Scientist: The target is the TRM112-like multifunctional methyltransferase subunit from Rhabditomorpha: MKLLTHNFLSSRFLKNVTNGYPLILRANQIANKEVEFNENFVLNMMPKLDYASLYNAAYSIGEAGNMPASLPDDWETNSSLLMELHRVMLCVEIVDGELECPDTGRKFPIKDGIPNLLVNENEV

The starting design is an 88-residue minibinder: QRKVVIISVRFYIDGKEIDLDNFPPLPEEDGDKPVRVEWDVYDAKTGKFLLSLSSEPKEYKPFNEASIAKLINELLDETLEELASKLQ

Modelled complex:
């Protein structure tokens, strides 16, 4: 699972879940995948994601690197920051771990890099 | 700016949705099985359905658990790139 994917995941579809975001991430195995840098992808994606959630997820698994805790106003012109954001979004992969609903504690496995969000009908 | 929430990820082998915790038995015969990934995308603020994203079906060899997992990861990456393109 890429950290960018984690940023878009929520358990809000569950009964009695008001927020369900961000999902609590635990990584048992991390891999680094080489992905060709695409500046335009990063520029277009940053306004669509939750930066605080991306930073906190990266920090919690020891992959924040040189990410600032808050996105600076001049981020669009900071080439080294854009490259770091690319690495964190796309190159860091959770191979084995889990996701947990912050409201109910419902857990979803990450296995072979795949988050499994399948649920029973009585849970929705 | 709009934040999107992906609520559902579905995996299909040979047109049949699979449970990733209970992979189907390996086929007795050598054969290509098309694998597809599907995402349902919702608005994080309103909870409204926005769109469904689907990868192109892909066949792979050999048909085993490790090769399926690798292909599903590749298809997940492709759907994420498509999501980025469609949210512009």
């Amino acid at each position: 699972m890429k950290l960018l994917t984690h940023n878009f995941l929520s358990s809000r579809f569950l009964k009695n879940v008001t927020n369900g975001y961000p999902l609590i991430l635990r990584a048992n195995q991390i891999a680094n995948k080489e992905v060709e840098f695409n500046e335009n992808f990063v520029l277009n994606m940053m306004p669509k994601l939750d930066y605080a959630s991306l930073y906190n997820a990266a920090y919690s698994i020891g992959e924040a690197g040189n990410m600032p805790a808050s996105l600076p106003d001049d981020w669009e012109t900071n080439s080294s920051l854009l490259m770091e954001l690319h690495r964190v979004m796309l190159c860091v992969e959770i191979v084995d771990g889990e996701l947990e609903c912050p409201d109910t504690g419902r857990k979803f496995p990450i296995k072979d890099g795949i988050p499994n969000l399948l649920v029973n009908e009585n849970e929705v | 700016q709009r934040k999107v929430v992906i609520i559902s990820v579905r995996f299909y082998i040979d047109g049949k949705e699979i449970d990733l915790d209970n992979f189907p038995p390996l086929p007795e015969e050598d054969g290509d099985k098309p694998v597809r990934v599907e995402w349902d995308v919702y608005d994080a603020k309103t909870g409204k359905f926005l769109l469904s994203l689907s990868s192109e079906p892909k066949e792979y060899k050999p048909f085993n658990e490790a090769s399926i997992a690798k292909l599903i990861n590749e298809l997940l990456d492709e759907t994420l790139e498509e999501l980025a393109s469609k949210l512009q």

How does it sit?

Colleague: Every structure and binding effect here comes from computation, not laboratory measurement. The binder's first strand runs along target Phe8 to Phe13. Binder Phe11, Leu20, Ile72 and Leu76 gather around Ile114 in a target loop, while the far end of the binder's helix lies against target Leu4, Phe8 and Phe41. Each step is compared with the incumbent, the best design so far.

Scientist: Does the N73S variant hold on to the target more tightly?

Colleague: Seemingly not; its predicted grip loosens. Asn73, on the binder's helix, hydrogen-bonds to the backbone of target Asp112. Serine may be too short to reach, but the variant has no reliable pose, so that is a guess.

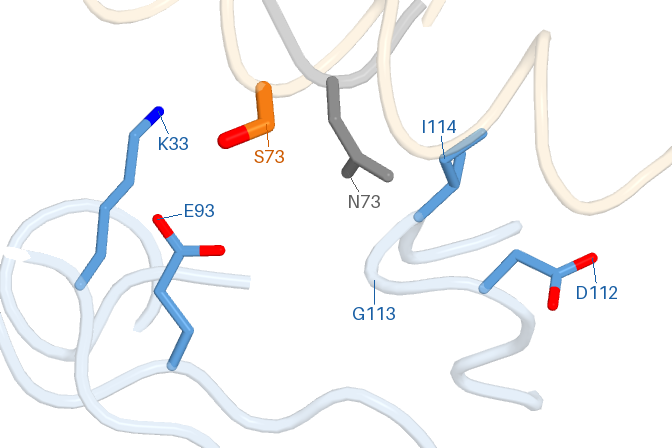
N73S laid onto the earlier pose near target Asp112, Gly113 and Ile114, with the old side chain gray, the new one orange and target residues blue. In every panel, a dashed line is a polar contact in that particular model; the description keeps to bonds found in a majority of the models.

Scientist: Explain what F11Y does to binding.

Colleague: It greatly enhances predicted binding. This first-strand ring still rests on target Ile114, and now hydrogen-bonds to the backbone of target Pro115. The added hydroxyl probably anchors a ring that already fits, outweighing a few contacts lost along the binder's helix. This becomes the incumbent.

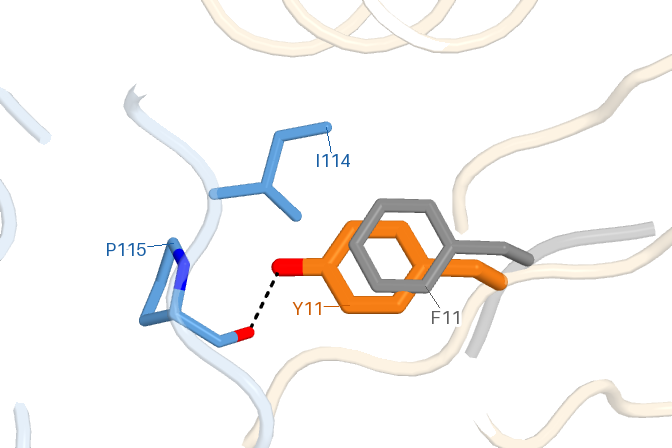
F11Y beside target Ile114 and Pro115.

Scientist: I'm worried N73L might wreck binding. Should I be?

Colleague: Yes, binding is predicted to worsen, so Asn73 stays. Leucine lies against target Gly113 and Ile114 but cannot hydrogen-bond to the Asp112 backbone. Nonpolar contact seems a poor trade for that bond.

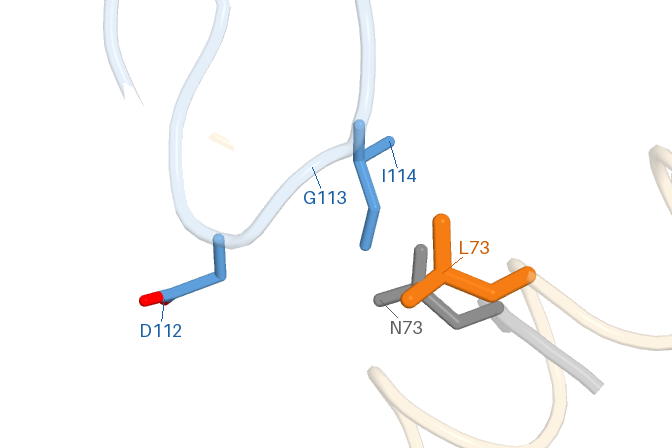
N73L beside target Asp112, Gly113 and Ile114.

Scientist: Are E17Q, D32I and L80V together predicted to strengthen or weaken binding?

Colleague: To weaken it sharply, so none is kept. In the binder's loops, position 17 only grazes target Leu118 and position 32 has no lasting contact, before or after. On the helix, Leu80 touches target Lys2 and Leu4, whereas valine touches Leu4, Thr5 and Phe8. That is the most visible change, but this step cannot assign blame to one swap.

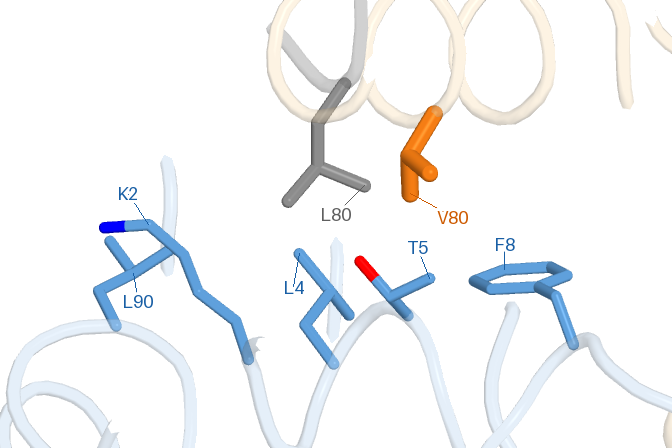
L80V near target Lys2, Leu4, Thr5 and Phe8.

Scientist: Up, down or flat: binding after I72L?

Colleague: Far down in the prediction, so Ile72 stays. It sits on the binder's helix against target Ile114. Leucine is the same size but branches differently, so shape may matter here. With no trustworthy pose for the variant, that remains uncertain.

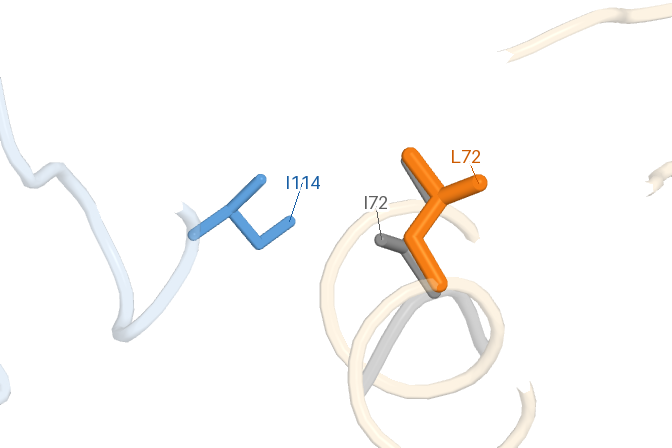
I72L near target Ile114.

Scientist: Does R2G give a tighter hold?

Colleague: Seemingly yes; the predicted hold improves, making this the incumbent. Arginine and glycine alike only brush the target around Lys48 and Leu49. Elsewhere, binder Ile7 gains a backbone hydrogen bond with target Ser10, and binder Ser8 meets target Phe13. Removing a bulky positive group near the target's lysine may let the strand settle.

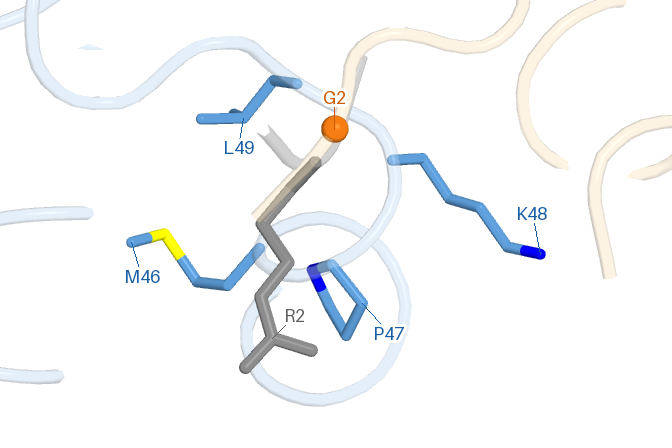
R2G near target Pro47, Lys48 and Leu49.

Scientist: What do V5T, A69K and A84M do together?

Colleague: They enhance predicted binding, and all three pass into the new incumbent. On the strand, Val5 rests on target Phe8, while threonine hardly reaches it. On the helix, Lys69 keeps alanine's contact with target Asp112, adds a salt bridge to it and reaches Ile114. Ala84 touches target Phe41, whereas methionine spreads across Leu4, Phe8, Phe41 and Met45. Pairing charges and filling a hydrophobic patch are both plausible gains, though neither is isolated.

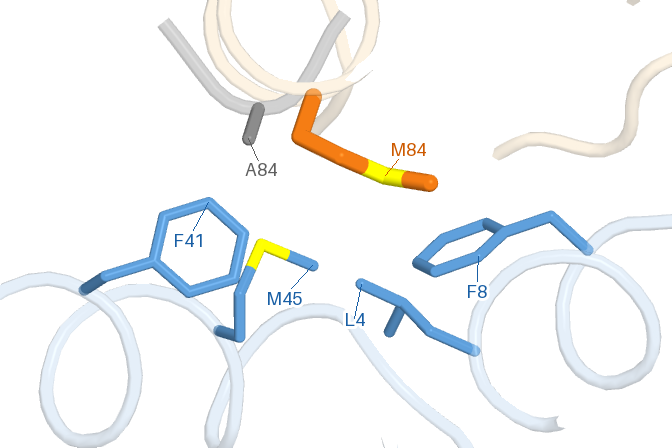
A84M among target Leu4, Phe8, Phe41 and Met45.

Scientist: Should I worry about combining S8G, G47K and N73K?

Colleague: Yes, predicted binding worsens, and the incumbent stands. Glycine gives up binder Ser8's contact with target Phe13. Lys47, in a binder loop, engages target Arg12 and Thr18, where glycine only skims Arg12. Lys73 trades the bond to target Asp112 for a salt bridge with Glu93, close to the like-charged Lys33. The pose also shifts, so the causes are tangled.

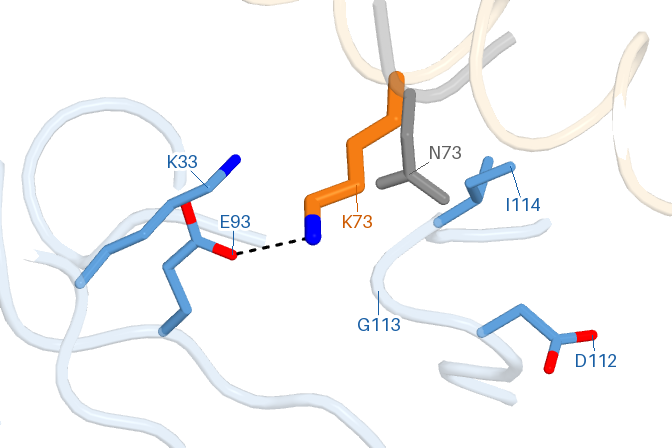
N73K near target Lys33, Glu93 and Asp112.

Scientist: Is G47K alone predicted to strengthen or weaken binding?

Colleague: To weaken it, so Gly47 stays. Lysine presses on target Arg12, while binder Ile6 loses target Ser10 and Arg12, and binder Ile7 loses its backbone bond to target Phe8. Bulk or positive charge here may disturb the strand.

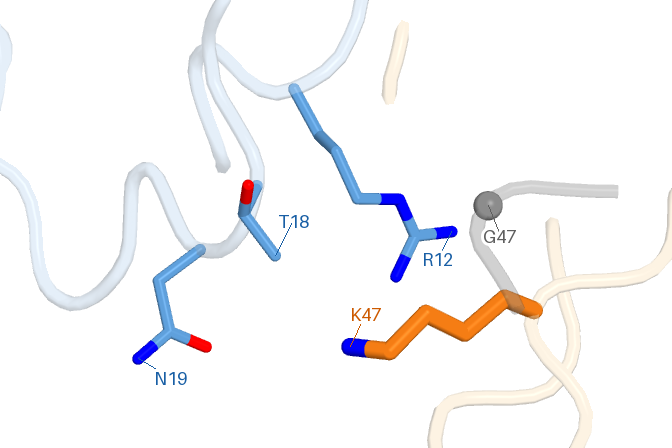
G47K near target Arg12, Thr18 and Asn19.

Scientist: And L80V alone: up, down or flat?

Colleague: Steeply down, by prediction, so Leu80 stays. Leucine now rests on target Lys2, while valine touches Leu4 instead, and the binder's first strand rearranges. Valine is shorter and less comfortable in a helix, which could also account for the earlier combination containing it.

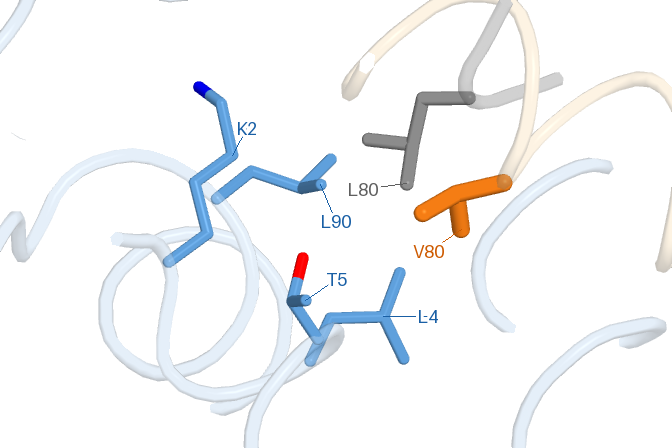
L80V near target Lys2 and Leu4.

Scientist: Does N73K by itself tighten the grip?

Colleague: Seemingly not; the modelled grip loosens, and the swap is dropped. Lysine again pairs with target Glu93 near Lys33 and gives up the Asp112 backbone bond. Binder Asp77 also loses its salt bridge to target Lys33. Serine, leucine and lysine all fall short, suggesting that asparagine's reach and hydrogen bonding suit this spot.

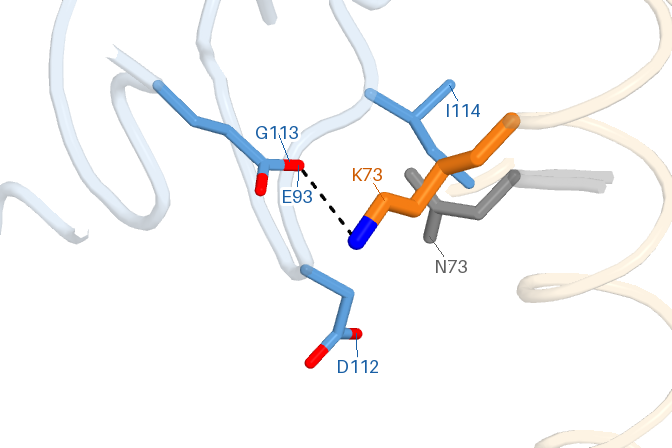
N73K near target Glu93, Asp112, Gly113 and Ile114.

Scientist: Explain what I7G does.

Colleague: It impairs predicted binding and is not kept. Binder Ile7 lies on target Phe8 and Leu9 and forms backbone bonds with Phe8 and Ser10. Glycine merely grazes target Ser10 and Phe13. The side chain probably helps hold the strand where its backbone can pair.

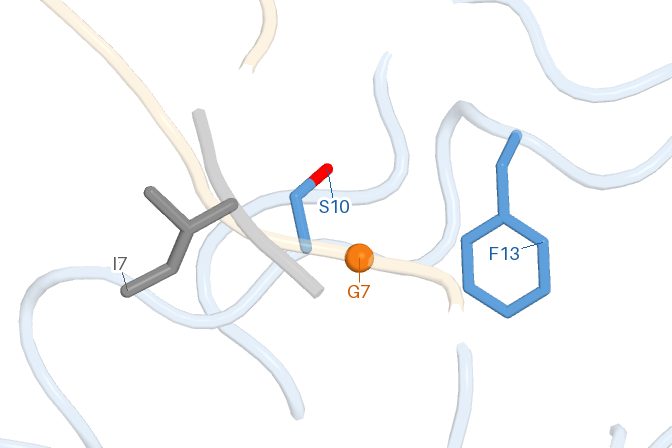
I7G near target Ser10 and Phe13, with the old binder laid onto the new pose.

Scientist: Could L20E wreck binding?

Colleague: Yes, binding is predicted to worsen badly, so Leu20 stays. From a binder loop, leucine covers target Ile114; glutamate leaves it and only brushes Asn116 and Leu118. Neighboring binder residues lose contacts with target Leu118 and Lys111 too. A charge seems ill suited to this hydrophobic cluster.

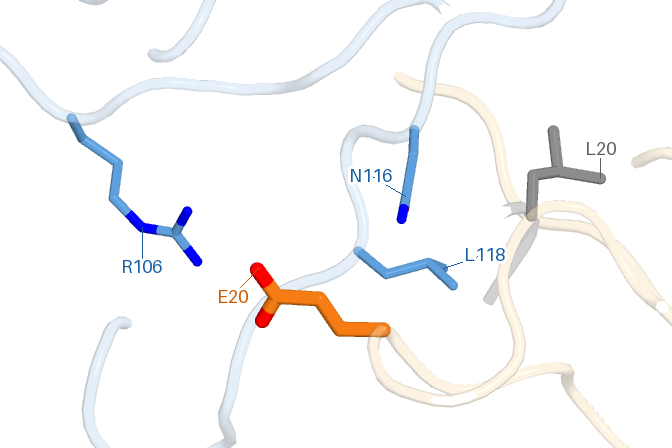
L20E near target Arg106, Asn116 and Leu118, with the old binder laid onto the new pose.

Scientist: Is G47L predicted to strengthen or weaken binding?

Colleague: To weaken it, leaving the incumbent in place. Like lysine, leucine leans on target Arg12, and the same contacts of binder Ile6 and Ile7 disappear. Since leucine is neutral, added bulk or the loss of glycine's flexibility explains both swaps better than charge does.

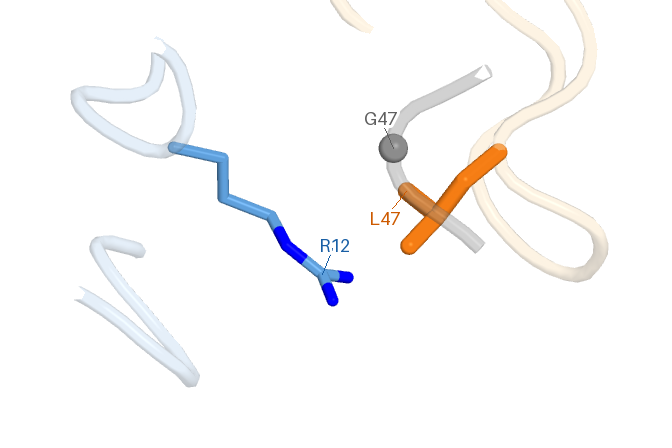
G47L beside target Arg12.

Scientist: Up, down or flat after I7V?

Colleague: Down, as modelled, so Ile7 stays. Valine suits strands, yet it loses the packing on target Phe8 and Leu9 and the backbone bonds, just skimming Ser10. Taken with glycine, this suggests the position needs isoleucine's full length.

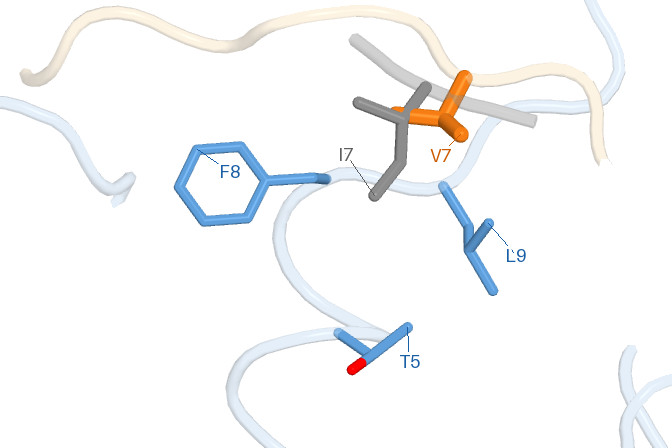
I7V near target Thr5, Phe8 and Leu9.

Scientist: Does the D19S variant hold on more tightly?

Colleague: Seemingly not; its predicted grip loosens greatly, and Asp19 stays. This binder loop residue hydrogen-bonds to target Asn116 and rests on Leu118. Serine keeps no lasting contact, presumably because it is too short, and the binder's first strand rearranges as well.

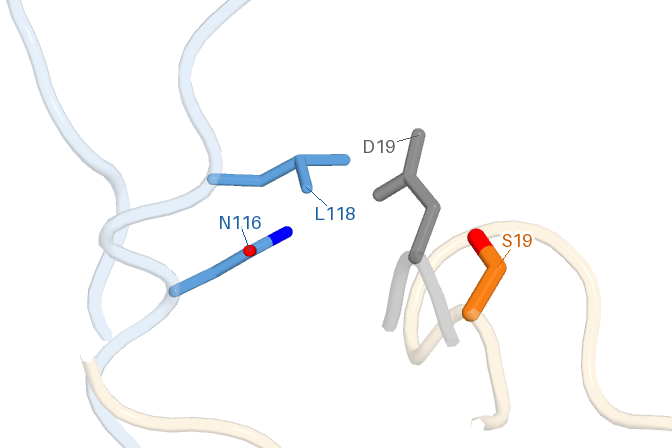
D19S near target Asn116 and Leu118.

Scientist: What does K3M do to binding?

Colleague: The prediction is that it impairs it, so Lys3 stays. Near the binder's N-terminus, lysine hydrogen-bonds to the side chain and backbone of target Asn7 and lies on Phe8 and Tyr21. Methionine keeps Tyr21 and reaches target Leu49 and Asp50, but lacks the amino group, which is probably what costs it.

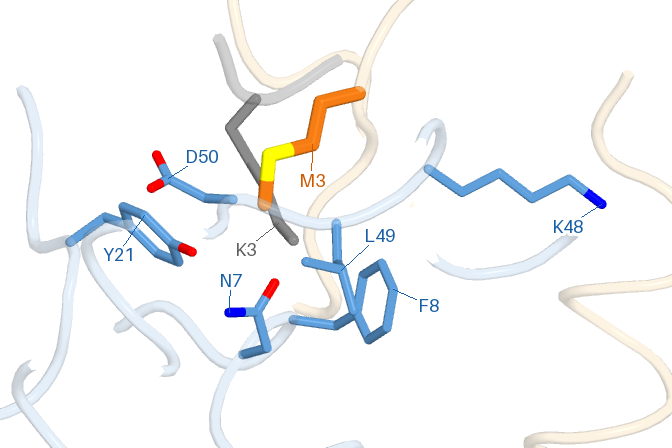
K3M near target Asn7, Phe8, Tyr21, Leu49 and Asp50.

Scientist: I'm worried about I18V. Should I be?

Colleague: No, it seems to leave predicted binding about the same, and the incumbent stays. Either side chain in this binder loop scarcely touches target Leu118, so trimming it probably removes little that matters.

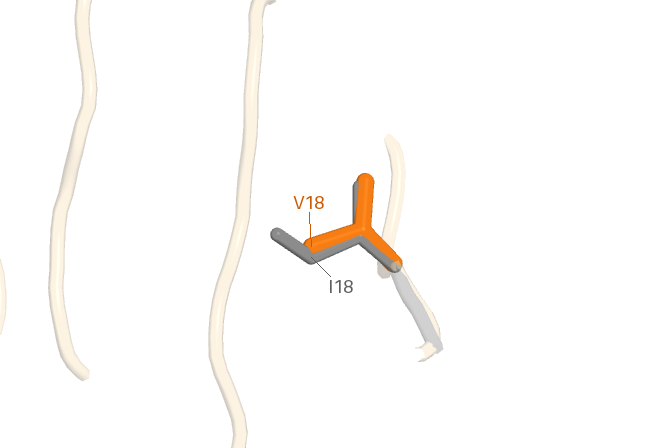
I18V, with no target residue close enough to be drawn.

Scientist: Is S85D predicted to strengthen or weaken binding?

Colleague: To weaken it severely, so it is dropped. Near the end of the binder's helix, serine and aspartate both just graze target Lys48, with no salt bridge forming. Binder Leu80 loses target Lys2 and binder Met84 loses target Leu4, but the contacts do not clearly explain so large a fall.

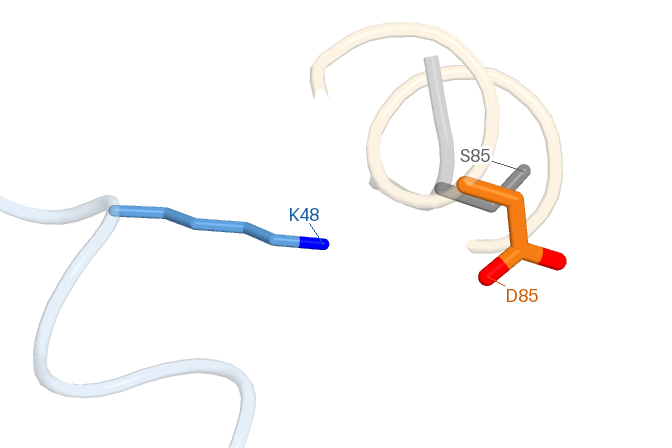
S85D near target Lys48.

Scientist: Which design comes out best overall?

Colleague: The one carrying R2G, V5T, F11Y, A69K and A84M. It has a confidently modelled interface and is predicted to bind far better than the start: QGKVTIISVRYYIDGKEIDLDNFPPLPEEDGDKPVRVEWDVYDAKTGKFLLSLSSEPKEYKPFNEASIKKLINELLDETLEELMSKLQ

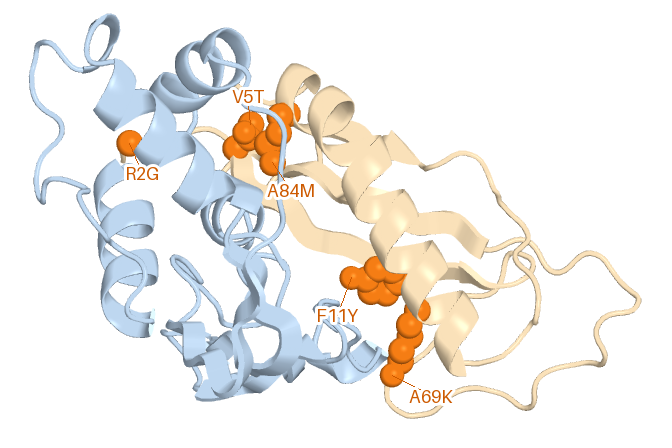
The final complex, with the target pale blue, the binder pale orange and side chains that differ from the start as orange spheres.

Scientist: So what does this target want from a binder?

Colleague: The predictions favor hydrophobic cover for target Ile114, from binder Leu20, Ile72 and Tyr11, ringed by hydrogen bonds to the same target loop: Tyr11 to Pro115, Asp19 to Asn116, and Asn73 to Asp112. They favor a strand paired with target Phe8 and Ser10, held by binder Ile7, with Lys3 bonding to target Asn7 and glycines at binder positions 2 and 47. On the binder's helix they favor Leu80, and probably Met84 in the target's Leu4, Phe8, Phe41 and Met45 patch and Lys69 opposite target Asp112, though those two are only seen together with Thr5.

They disfavor shorter side chains at binder positions 7, 19 and 80, a negative charge at 20 or 85, bulk at 47, and trading away the hydrogen bonds at 3 or 73. Even leucine for isoleucine at 72 looks risky, while the peripheral position 18 tolerates valine.